# Designing an antibody Fv against a helix-turn-helix protein

The target is the helix-turn-helix type 11 domain-containing protein from Nitritalea halalkaliphila, or possibly one domain of it.

Target sequence: MPMELFLQIERIKFLNQLLLQENTGPPEALAARLGISRSKLYAILEELRDIGLEIQYSRRRQTFYFQEGSRLQLEVHIRIIKKNRASA

Starting Fv, numbered sequentially along each chain: VH: QVQLVESGGVVVQPGGSLRLSCAASGFTFSSHEMHWVRQAPGKGLEWVSLIRGRSGIRHYSDSVKGRFTISRDNSKNSLYLQMNSLRTEDTALYYCAKMDMLNIPDHPDIAWGQGTLVTVSS VL: QSVLTQPPSASGTPGQRVTISCSGSSAKFGRRDVNWYQHLPGTAPKLLIYSDDERPSGVPDRFSGSKSGTSASLAISGLQSEDEADYYCAANYSTNRVVFGGGTKLTVL

Modelled complex:
């Protein structure tokens, strides 16, 4: 379970890095680099567009990119919060 | 072969309602963004609405928002446009279009139907 | 409002090169990918150019697209009588809207 969640977080971070660098490659190559199907990749991209990210594909440059300079900034903070035990 | 066939265009009175249909074939309908585009007599093309493939989220032009509802039935490979509170300015040829501007496939995946005519007049 | 502006008409003689412009009213449209459609009334619109300058399979190479700043251009070289049609540029206004230009009627003289 924790490994699966970590992989999903790292996948999105890696995708965002590739988008910012404009170095994703074409859809099949990007999907392979992310360890997902093309169908799953398209679903992720559609969801990102639905939250307002301006992602487009350039066939000439063979990359997805942020069209208007918008980007995803992902910060994940995980803290373990333990229940205090007063009798200890 | 991708085919899009619109139907349901008729003459209706102002204030009336009408539902347009678009039958799709030749592609995986459920994964593709679908659009309605219209052309009023003597006018250019005007985008009306879209519905996403996977999320099903819908968007509308300001001219139809609140009056028109786009929907899809993926089990029937069908796209719909419910048009309410029709006005004379809604008179147009209505096209169904597979028009995903993200260009997810290796080549453009854009196709249009032949249109269905809606006439709103008394 | 952001509107794509095209000349309402253009003309040329067979063999000539004709260009059709498409201008956005804001810098936001200047960075949008532009498609071009050919439309013969009574038929479905056809995609001529996508992503500013890419040509789909089956579109003759005498059609070309370009974009500079907030202006996009469709060029038709070696003009032929069958090129007489309406031409529209289109762009995503945002991820949630598509905008068409007003259209250009091309007449081949």
């Amino acid at each position: 379970m924790p490994m699966e969640l970590f992989l999903q977080i790292e996948r999105i971070k890696f995708l965002n890095q590739l988008l910012l660098q404009e170095n994703t490659g074409p859809p099949e190559a990007l999907a392979a680099r992310l360890g997902i199907s093309r169908s799953k990749l398209y679903a992720i991209l559609e969801e990102l567009r639905d939250i307002g990210l301006e992602i487009q594909y350039s066939r000439r440059r063979q990359t997805f990119y942020f069209q208007e300079g918008s980007r995803l900034q992902l910060e994940v903070h995980i803290r373990i919060i333990k229940k205090n035990r007063a009798s200890a | 072969q991708v085919q899009l066939v619109e139907s349901g265009g008729v003459v209706v009175q102002p204030g009336g309602s009408l539902r347009l249909s678009c039958a799709a074939s030749g592609f995986t309908f459920s994964s593709h963004e679908m659009h309605w585009v219209r052309q009023a007599p003597g006018k250019g093309l005007e985008w009306v609405s879209l519905i996403r493939g996977r999320s099903g989220i819908r968007h509308y032009s300001d001219s139809v928002k609140g009056r028109f509802t786009i929907s899809r039935d993926n089990s029937k490979n069908s796209l719909y446009l419910q048009m309410n509170s029709l006005r004379t300015e809604d008179t147009a040829l209505y096209y169904c279009a597979k028009m995903d501007m993200l260009n997810i496939p290796d080549h453009p995946d854009i196709a249009w139907g032949q249109g269905t005519l809606v006439t709103v007049s008394s | 409002q952001s509107v794509l502006t095209q000349p309402p008409s253009a003309s040329g003689t067979p063999g000539q090169r004709v260009t059709i412009s498409c201008s956005g009213s804001s810098a936001k449209f200047g960075r949008r990918d532009v498609n071009w459609y050919q439309h013969l009334p009574g038929t479905a619109p056809k995609l001529l150019i996508y992503s500013d300058d890419e040509r789909p399979s089956g579109v003759p190479d005498r059609f070309s697209g370009s974009k500079s700043g907030t202006s996009a251009s469709l060029a038709i070289s070696g003009l032929q009588s069958e090129d007489e049609a309406d031409y529209y540029c289109a762009a995503n206004y945002s991820t949630n809207r598509v905008v068409f230009g007003g259209g250009t009627k091309l007449t081949v003289l």

Every structure and outcome here comes from computation, and no affinity has been measured.

## The VH loops and VL CDR3

Round 1. Do VH Arg54Tyr, VH Ile57Phe and VL Thr95Ser make the Fv a weaker predicted binder?

Result: Not weaker but stronger, by prediction, and this design becomes the parent.

VH Tyr54 gives up arginine's hydrogen bonds to target Ser39 and lies against Tyr42, Ala43 and Glu46, a helical surface that plausibly suits a flat ring. VH Phe57 rests on target Asp50, as isoleucine did. VL Ser95 stays against target Arg49 but trades a hydrogen bond to its backbone for bonds to Leu53 and Glu54. No edit can take the credit alone.

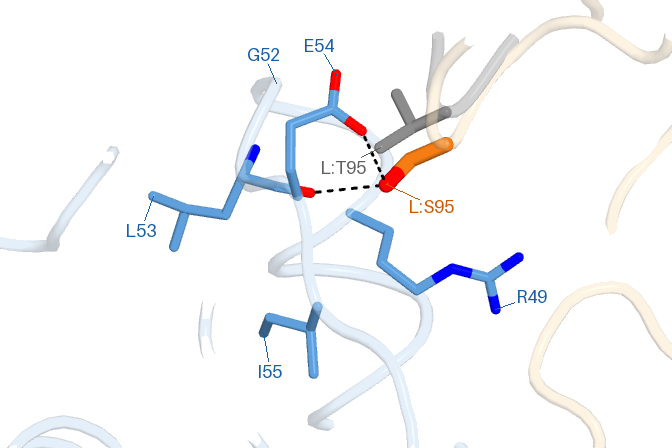
VL Thr95Ser, with the old side chain in gray, the new one in orange, and target Arg49 and Gly52 through Ile55 in blue. These views use one predicted model apiece and draw its polar contacts as dashes; a bond that most other predictions lack is treated as absent in the text.

Round 2. What affinity change is expected from VH Tyr54Trp and VL Lys28Tyr?

Result: A predicted decrease, so the parent stays.

VH Trp54 keeps tyrosine's contacts and also reaches target Ser39. VL Tyr28 sits against target Glu68, as lysine did. The contacts do not explain the drop, though removing a positive charge beside a glutamate may contribute.

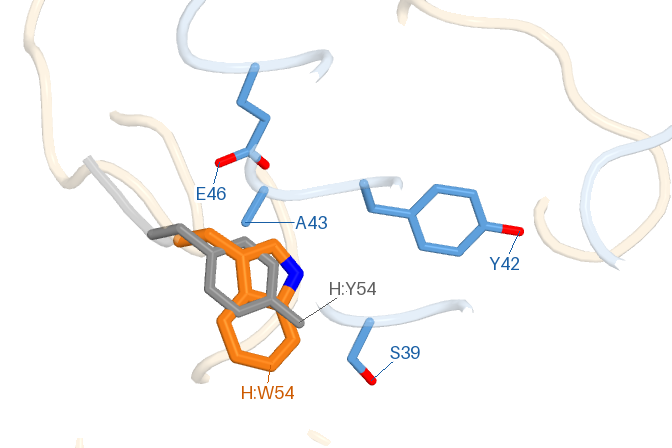
VH Tyr54Trp with target Ser39, Tyr42, Ala43 and Glu46.

Round 3. Do VH Gly53Asn and VL Ser95Thr hurt or help predicted binding?

Result: They hurt the prediction badly, and both are dropped.

The variant cannot be placed reliably on the target. In the parent, the backbone of VH Gly53 hydrogen-bonds to target Glu46, while VL Ser95 bonds to Leu53 and Glu54. The starting design docked with threonine at VL 95, so suspicion falls on VH 53, where a side chain may disturb the loop.

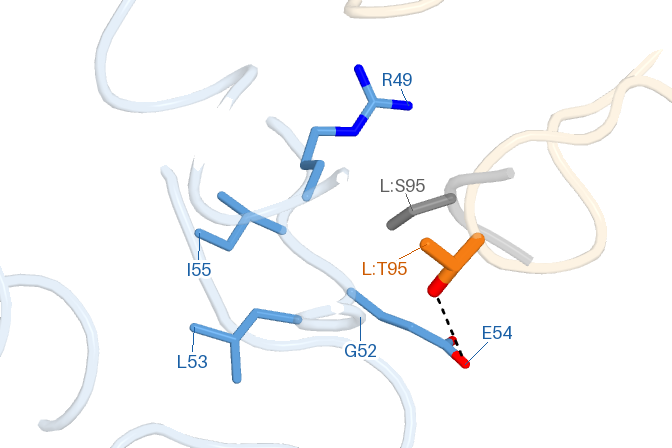
VL Ser95Thr with target Arg49 and Gly52 through Ile55.

## VH CDR2 and the VL loops

Round 4. Would VH Ser55Ala, VL Arg32Leu and VL Tyr50Thr weaken modelled binding?

Result: Yes, the modelled binding is far weaker, and the parent stands.

No dependable pose emerges, but the parent shows what is at stake. Alanine lacks the hydroxyl that VH Ser55 offers target Asp50. Leucine cannot replace the salt bridges from VL Arg32 to target Glu54 and Glu68. Threonine offers much less surface than the VL Tyr50 ring that lies on target Arg59.

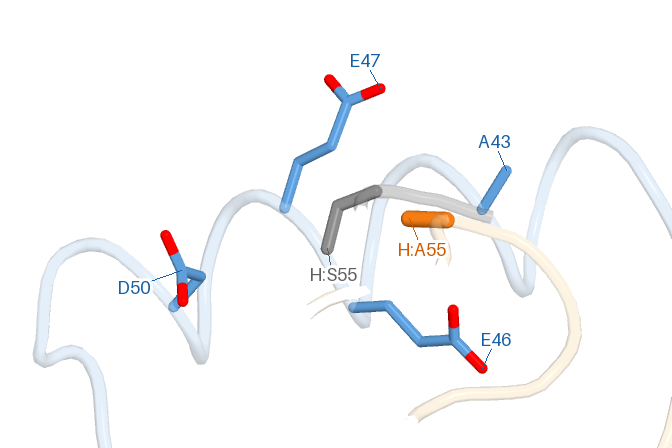
VH Ser55Ala with target Ala43, Glu46, Glu47 and Asp50.

Round 5. How is affinity expected to change with VH Tyr54Asn, VH Leu102Gln and VL Ser51Glu?

Result: It is predicted to fall, and none is kept.

The binding geometry is again uncertain. In the parent, VH Tyr54 covers the target helix and VH Leu102 lies against target Arg49 and Gln56, so polar amides may be poor substitutes for these packing groups. VL Ser51 only grazes target Arg59.

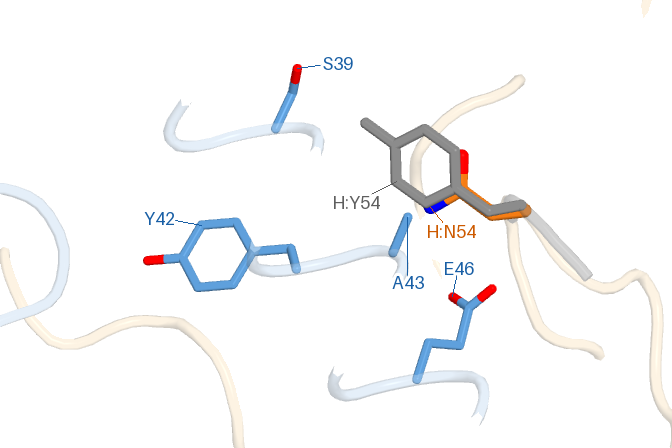
VH Tyr54Asn with target Ser39, Tyr42, Ala43 and Glu46.

Round 6. Are VH Ser55Thr and VL Ser94Asn predicted to hurt or help?

Result: They help in the prediction, and both pass into the new parent.

VH Thr55 keeps serine's hydrogen bonds to target Glu46 and Asp50 and adds packing against Glu46 and Glu47. Its extra methyl group seems to add surface without sacrificing the hydroxyl. VL Asn94 settles against target Glu54, which serine only brushed. The pair comes out ahead even though VL Arg32 loses a hydrogen bond to target Gln67.

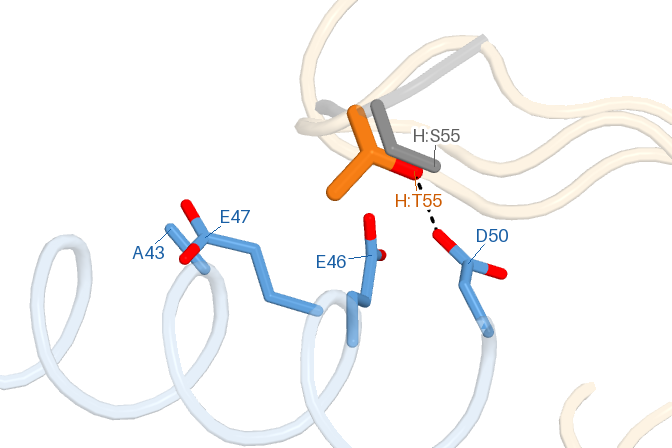
VH Ser55Thr with target Ala43, Glu46, Glu47 and Asp50.

## The contacts around target Glu46 and Arg49

Round 7. Is a variant with VH Gly53His, VH His107Ile and VL Tyr50Trp predicted to bind more weakly?

Result: Yes, it is a weaker predicted binder and is set aside.

VH His53 loses glycine's backbone hydrogen bond to target Glu46, again suggesting little tolerance for a side chain here. VH Ile107 gives up histidine's contact with target Tyr42. VL Trp50 lies on target Arg59, as tyrosine did.

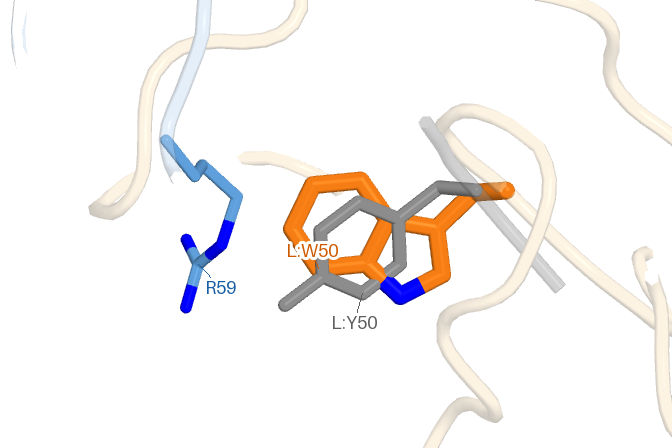
VL Tyr50Trp with target Arg59.

Round 8. What should we expect for affinity from VH Phe57Ile, VH Asp100Glu and VL Lys28Glu?

Result: A large predicted decrease, leaving the parent unchanged.

VH Asp100 forms a salt bridge with target Arg49, but Glu100 finds no lasting partner. The charge is the same, so side-chain length probably matters. VL Glu28 replaces a positive charge with a negative one beside target Glu68, where repulsion is likely. VH Ile57 still touches target Asp50.

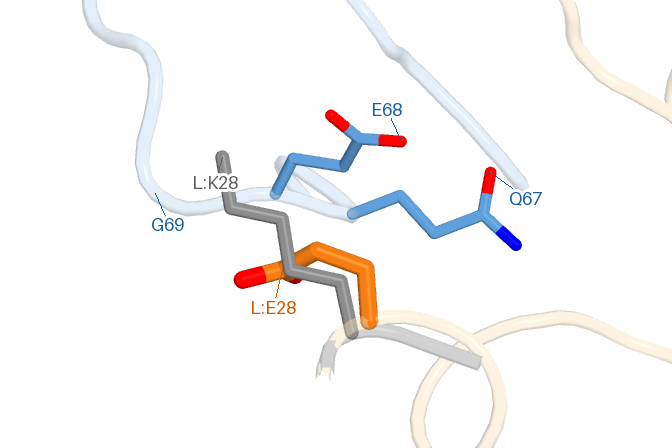
VL Lys28Glu with target Gln67, Glu68 and Gly69.

Round 9. Does the model say VH Gly53Glu and VH Asp100Gly hurt or help?

Result: They hurt predicted binding severely, and neither is kept.

There is no trustworthy pose to inspect. Glycine at VH 100 cannot make the parent's salt bridge to target Arg49. Glutamate at VH 53 adds bulk and negative charge where the parent's backbone bonds to target Glu46. Either could be responsible.

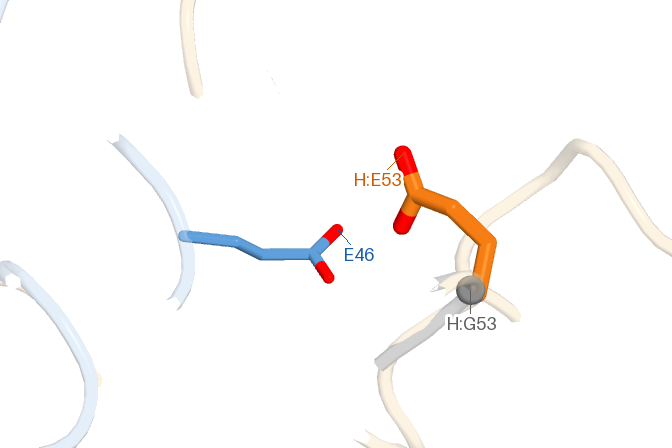
VH Gly53Glu with target Glu46.

Round 10. Might VH Tyr54Arg and VH Leu102Arg lower the computed affinity?

Result: Yes, the computed affinity falls sharply, and the parent stays.

VH Arg54 keeps contact with target Ala43 and Glu46 but loses Ser39 and Tyr42. VH Arg102 loses leucine's packing on target Gln56 and Phe64 and brings a like charge near Arg49. The salt bridge from VH Glu33 to target Arg49 also disappears. Together with round 5, this suggests that VH 102 suits a nonpolar residue.

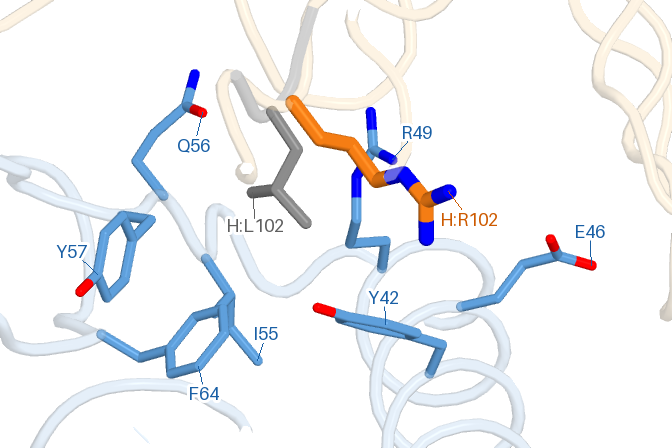
VH Leu102Arg with target Tyr42, Glu46, Arg49, Ile55 through Tyr57, and Phe64.

Round 11. Which way is affinity expected to move with VH Arg52Gly and VL Ser95Asn?

Result: Down, according to the prediction, so both are discarded.

Glycine removes the salt bridge from VH Arg52 to target Asp50, along with most of its packing. VH Thr55 and His59 lose their hydrogen bonds to Asp50 too, so the arginine may organize this cluster. VL Asn95 bonds to target Glu54 through its backbone but loses serine's bonds to the Leu53 and Ile55 backbone.

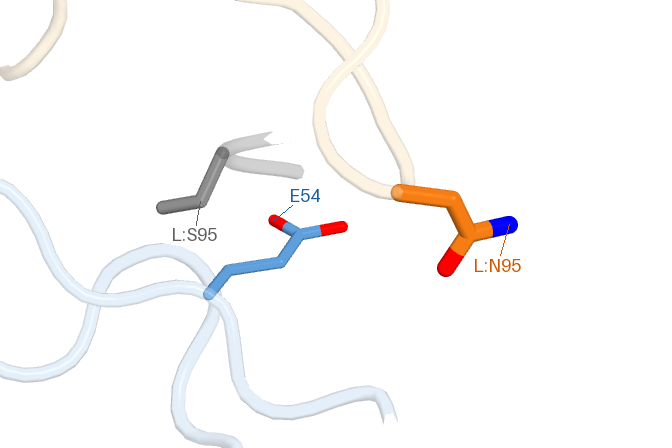
VL Ser95Asn with target Glu54, the old binder laid onto the new pose.

## The CDR3 loops and VL CDR1

Round 12. Do VH Ile104Thr, VL Pro56Ala and VL Asn92Pro hurt or help in the model?

Result: They help predicted binding, and all three carry forward.

VH Thr104 keeps isoleucine's packing on target Tyr42, Tyr57 and Phe64 and reaches Pro27. It also hydrogen-bonds to Tyr42 and, through its backbone, to Arg59. A small branched residue with a hydroxyl seems suited to this aromatic but partly polar patch. Both VL positions make little or no target contact before or after, though indirect effects remain possible.

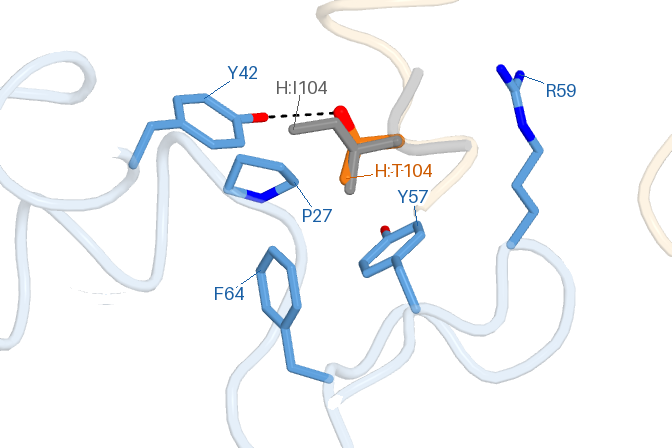
VH Ile104Thr with target Pro27, Tyr42, Tyr57, Arg59 and Phe64.

Round 13. Would VH Thr104Leu and VL Ser95Glu give a weaker predicted binder?

Result: Yes, a weaker one by prediction, and the parent stands.

VH Leu104 still meets the three target aromatics but loses Pro27 and both hydrogen bonds, resembling the earlier isoleucine. VL Glu95 loses serine's bond to the target Leu53 backbone and puts a negative charge beside Glu54. Its new backbone bond to target Arg49 apparently does not compensate.

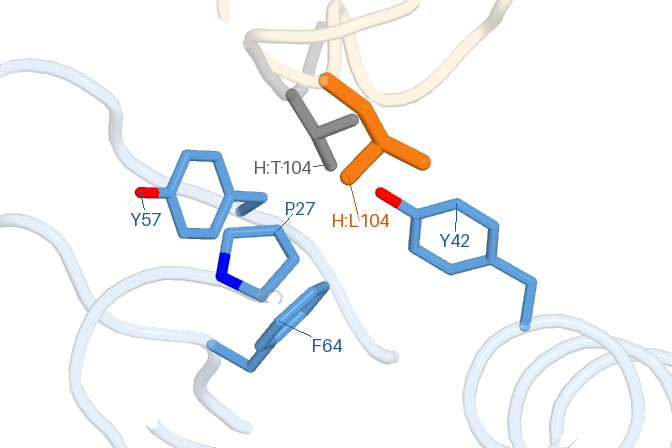
VH Thr104Leu with target Pro27, Tyr42, Tyr57 and Phe64.

Round 14. What is the expected effect on affinity of VH Glu33Arg, VL Arg32Val and VL Ser95Lys?

Result: A steep predicted decrease, and none is kept.

The Fv shifts on the target. VH Arg33 gains a salt bridge to target Glu54 but puts positive charge near Arg49, where glutamate was complementary. VL Val32 loses arginine's salt bridges to target Glu54 and Glu68. VL Lys95 only skims target Gly52 and Glu54, without serine's backbone partner at Leu53.

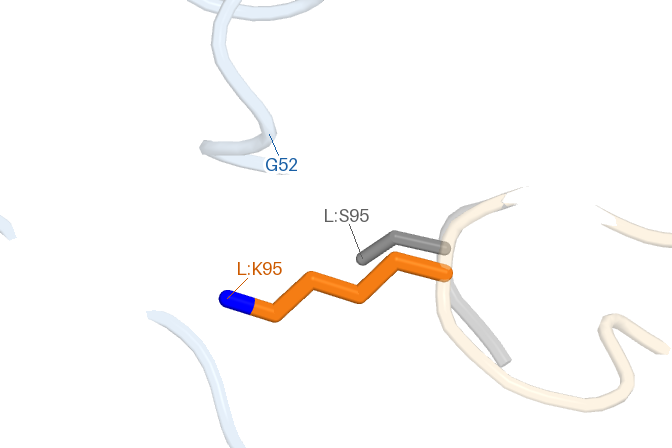
VL Ser95Lys with target Gly52, the old binder laid onto the new pose.

Round 15. Are VH Pro108Asp and VL Asp33His expected to hurt or help binding?

Result: They help predicted binding, and both are kept.

VL Asp33 simply rested against target Gln56, whereas His33 hydrogen-bonds to the Tyr57 backbone and to Tyr65. Histidine's ring can donate and accept hydrogen bonds, which may suit these strands. VH Leu102 also gains packing on target Ile55 and a backbone-to-backbone bond with Tyr57. VH Asp108, like proline, hardly meets target Arg59, but its contribution cannot be separated out.

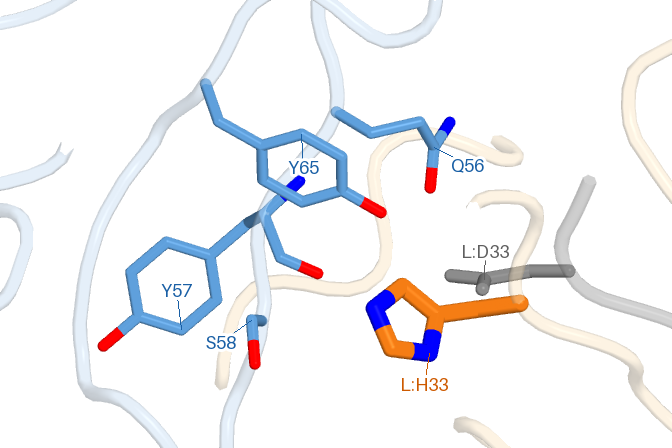
VL Asp33His with target Gln56, Tyr57, Ser58 and Tyr65.

## The whole interface

The round 15 design is the best overall, with a confidently modelled interface and far better predicted binding than the start. It carries the edits from rounds 1, 6, 12 and 15.

Final Fv: VH: QVQLVESGGVVVQPGGSLRLSCAASGFTFSSHEMHWVRQAPGKGLEWVSLIRGYTGFRHYSDSVKGRFTISRDNSKNSLYLQMNSLRTEDTALYYCAKMDMLNTPDHDDIAWGQGTLVTVSS VL: QSVLTQPPSASGTPGQRVTISCSGSSAKFGRRHVNWYQHLPGTAPKLLIYSDDERASGVPDRFSGSKSGTSASLAISGLQSEDEADYYCAAPYNSNRVVFGGGTKLTVL

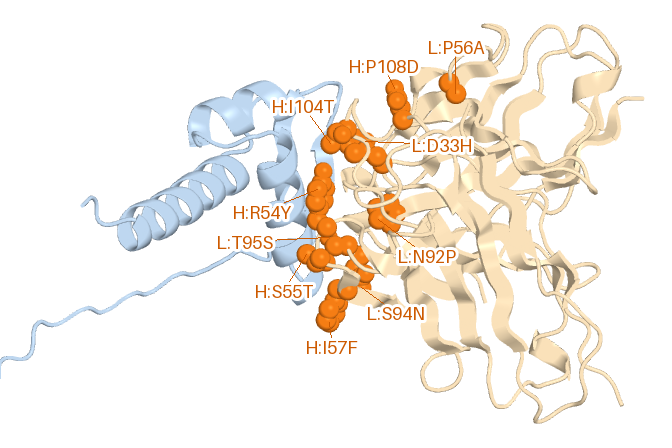
The final complex, with the target in pale blue, the binder in pale orange and side chains that differ from the start as orange spheres.

Since edits always came in groups, preferences at single positions are inferences. Along the target helix from Ser39 to Asp50, the predictions favor arginine at VH 52 to pair with Asp50, glycine at VH 53, tyrosine at VH 54 for packing, and threonine at VH 55 for its hydroxyl and methyl. Target Arg49 is best met by acidic VH Glu33 and Asp100, with nonpolar VH Leu102 alongside. The patch of target Tyr42, Tyr57 and Phe64 favors threonine at VH 104, which both packs and hydrogen-bonds.

On the VL side, the predictions favor positive residues at 28 and 32 facing target Glu68, histidine at 33 against the strands, tyrosine at 50 on target Arg59, and a small serine at 95 to bond with the target backbone. They argue against any side chain at VH 53, larger residues at VL 95, removing the salt bridges to target Arg49 and Asp50, and adding like charges beside target Arg49, Glu54 or Glu68.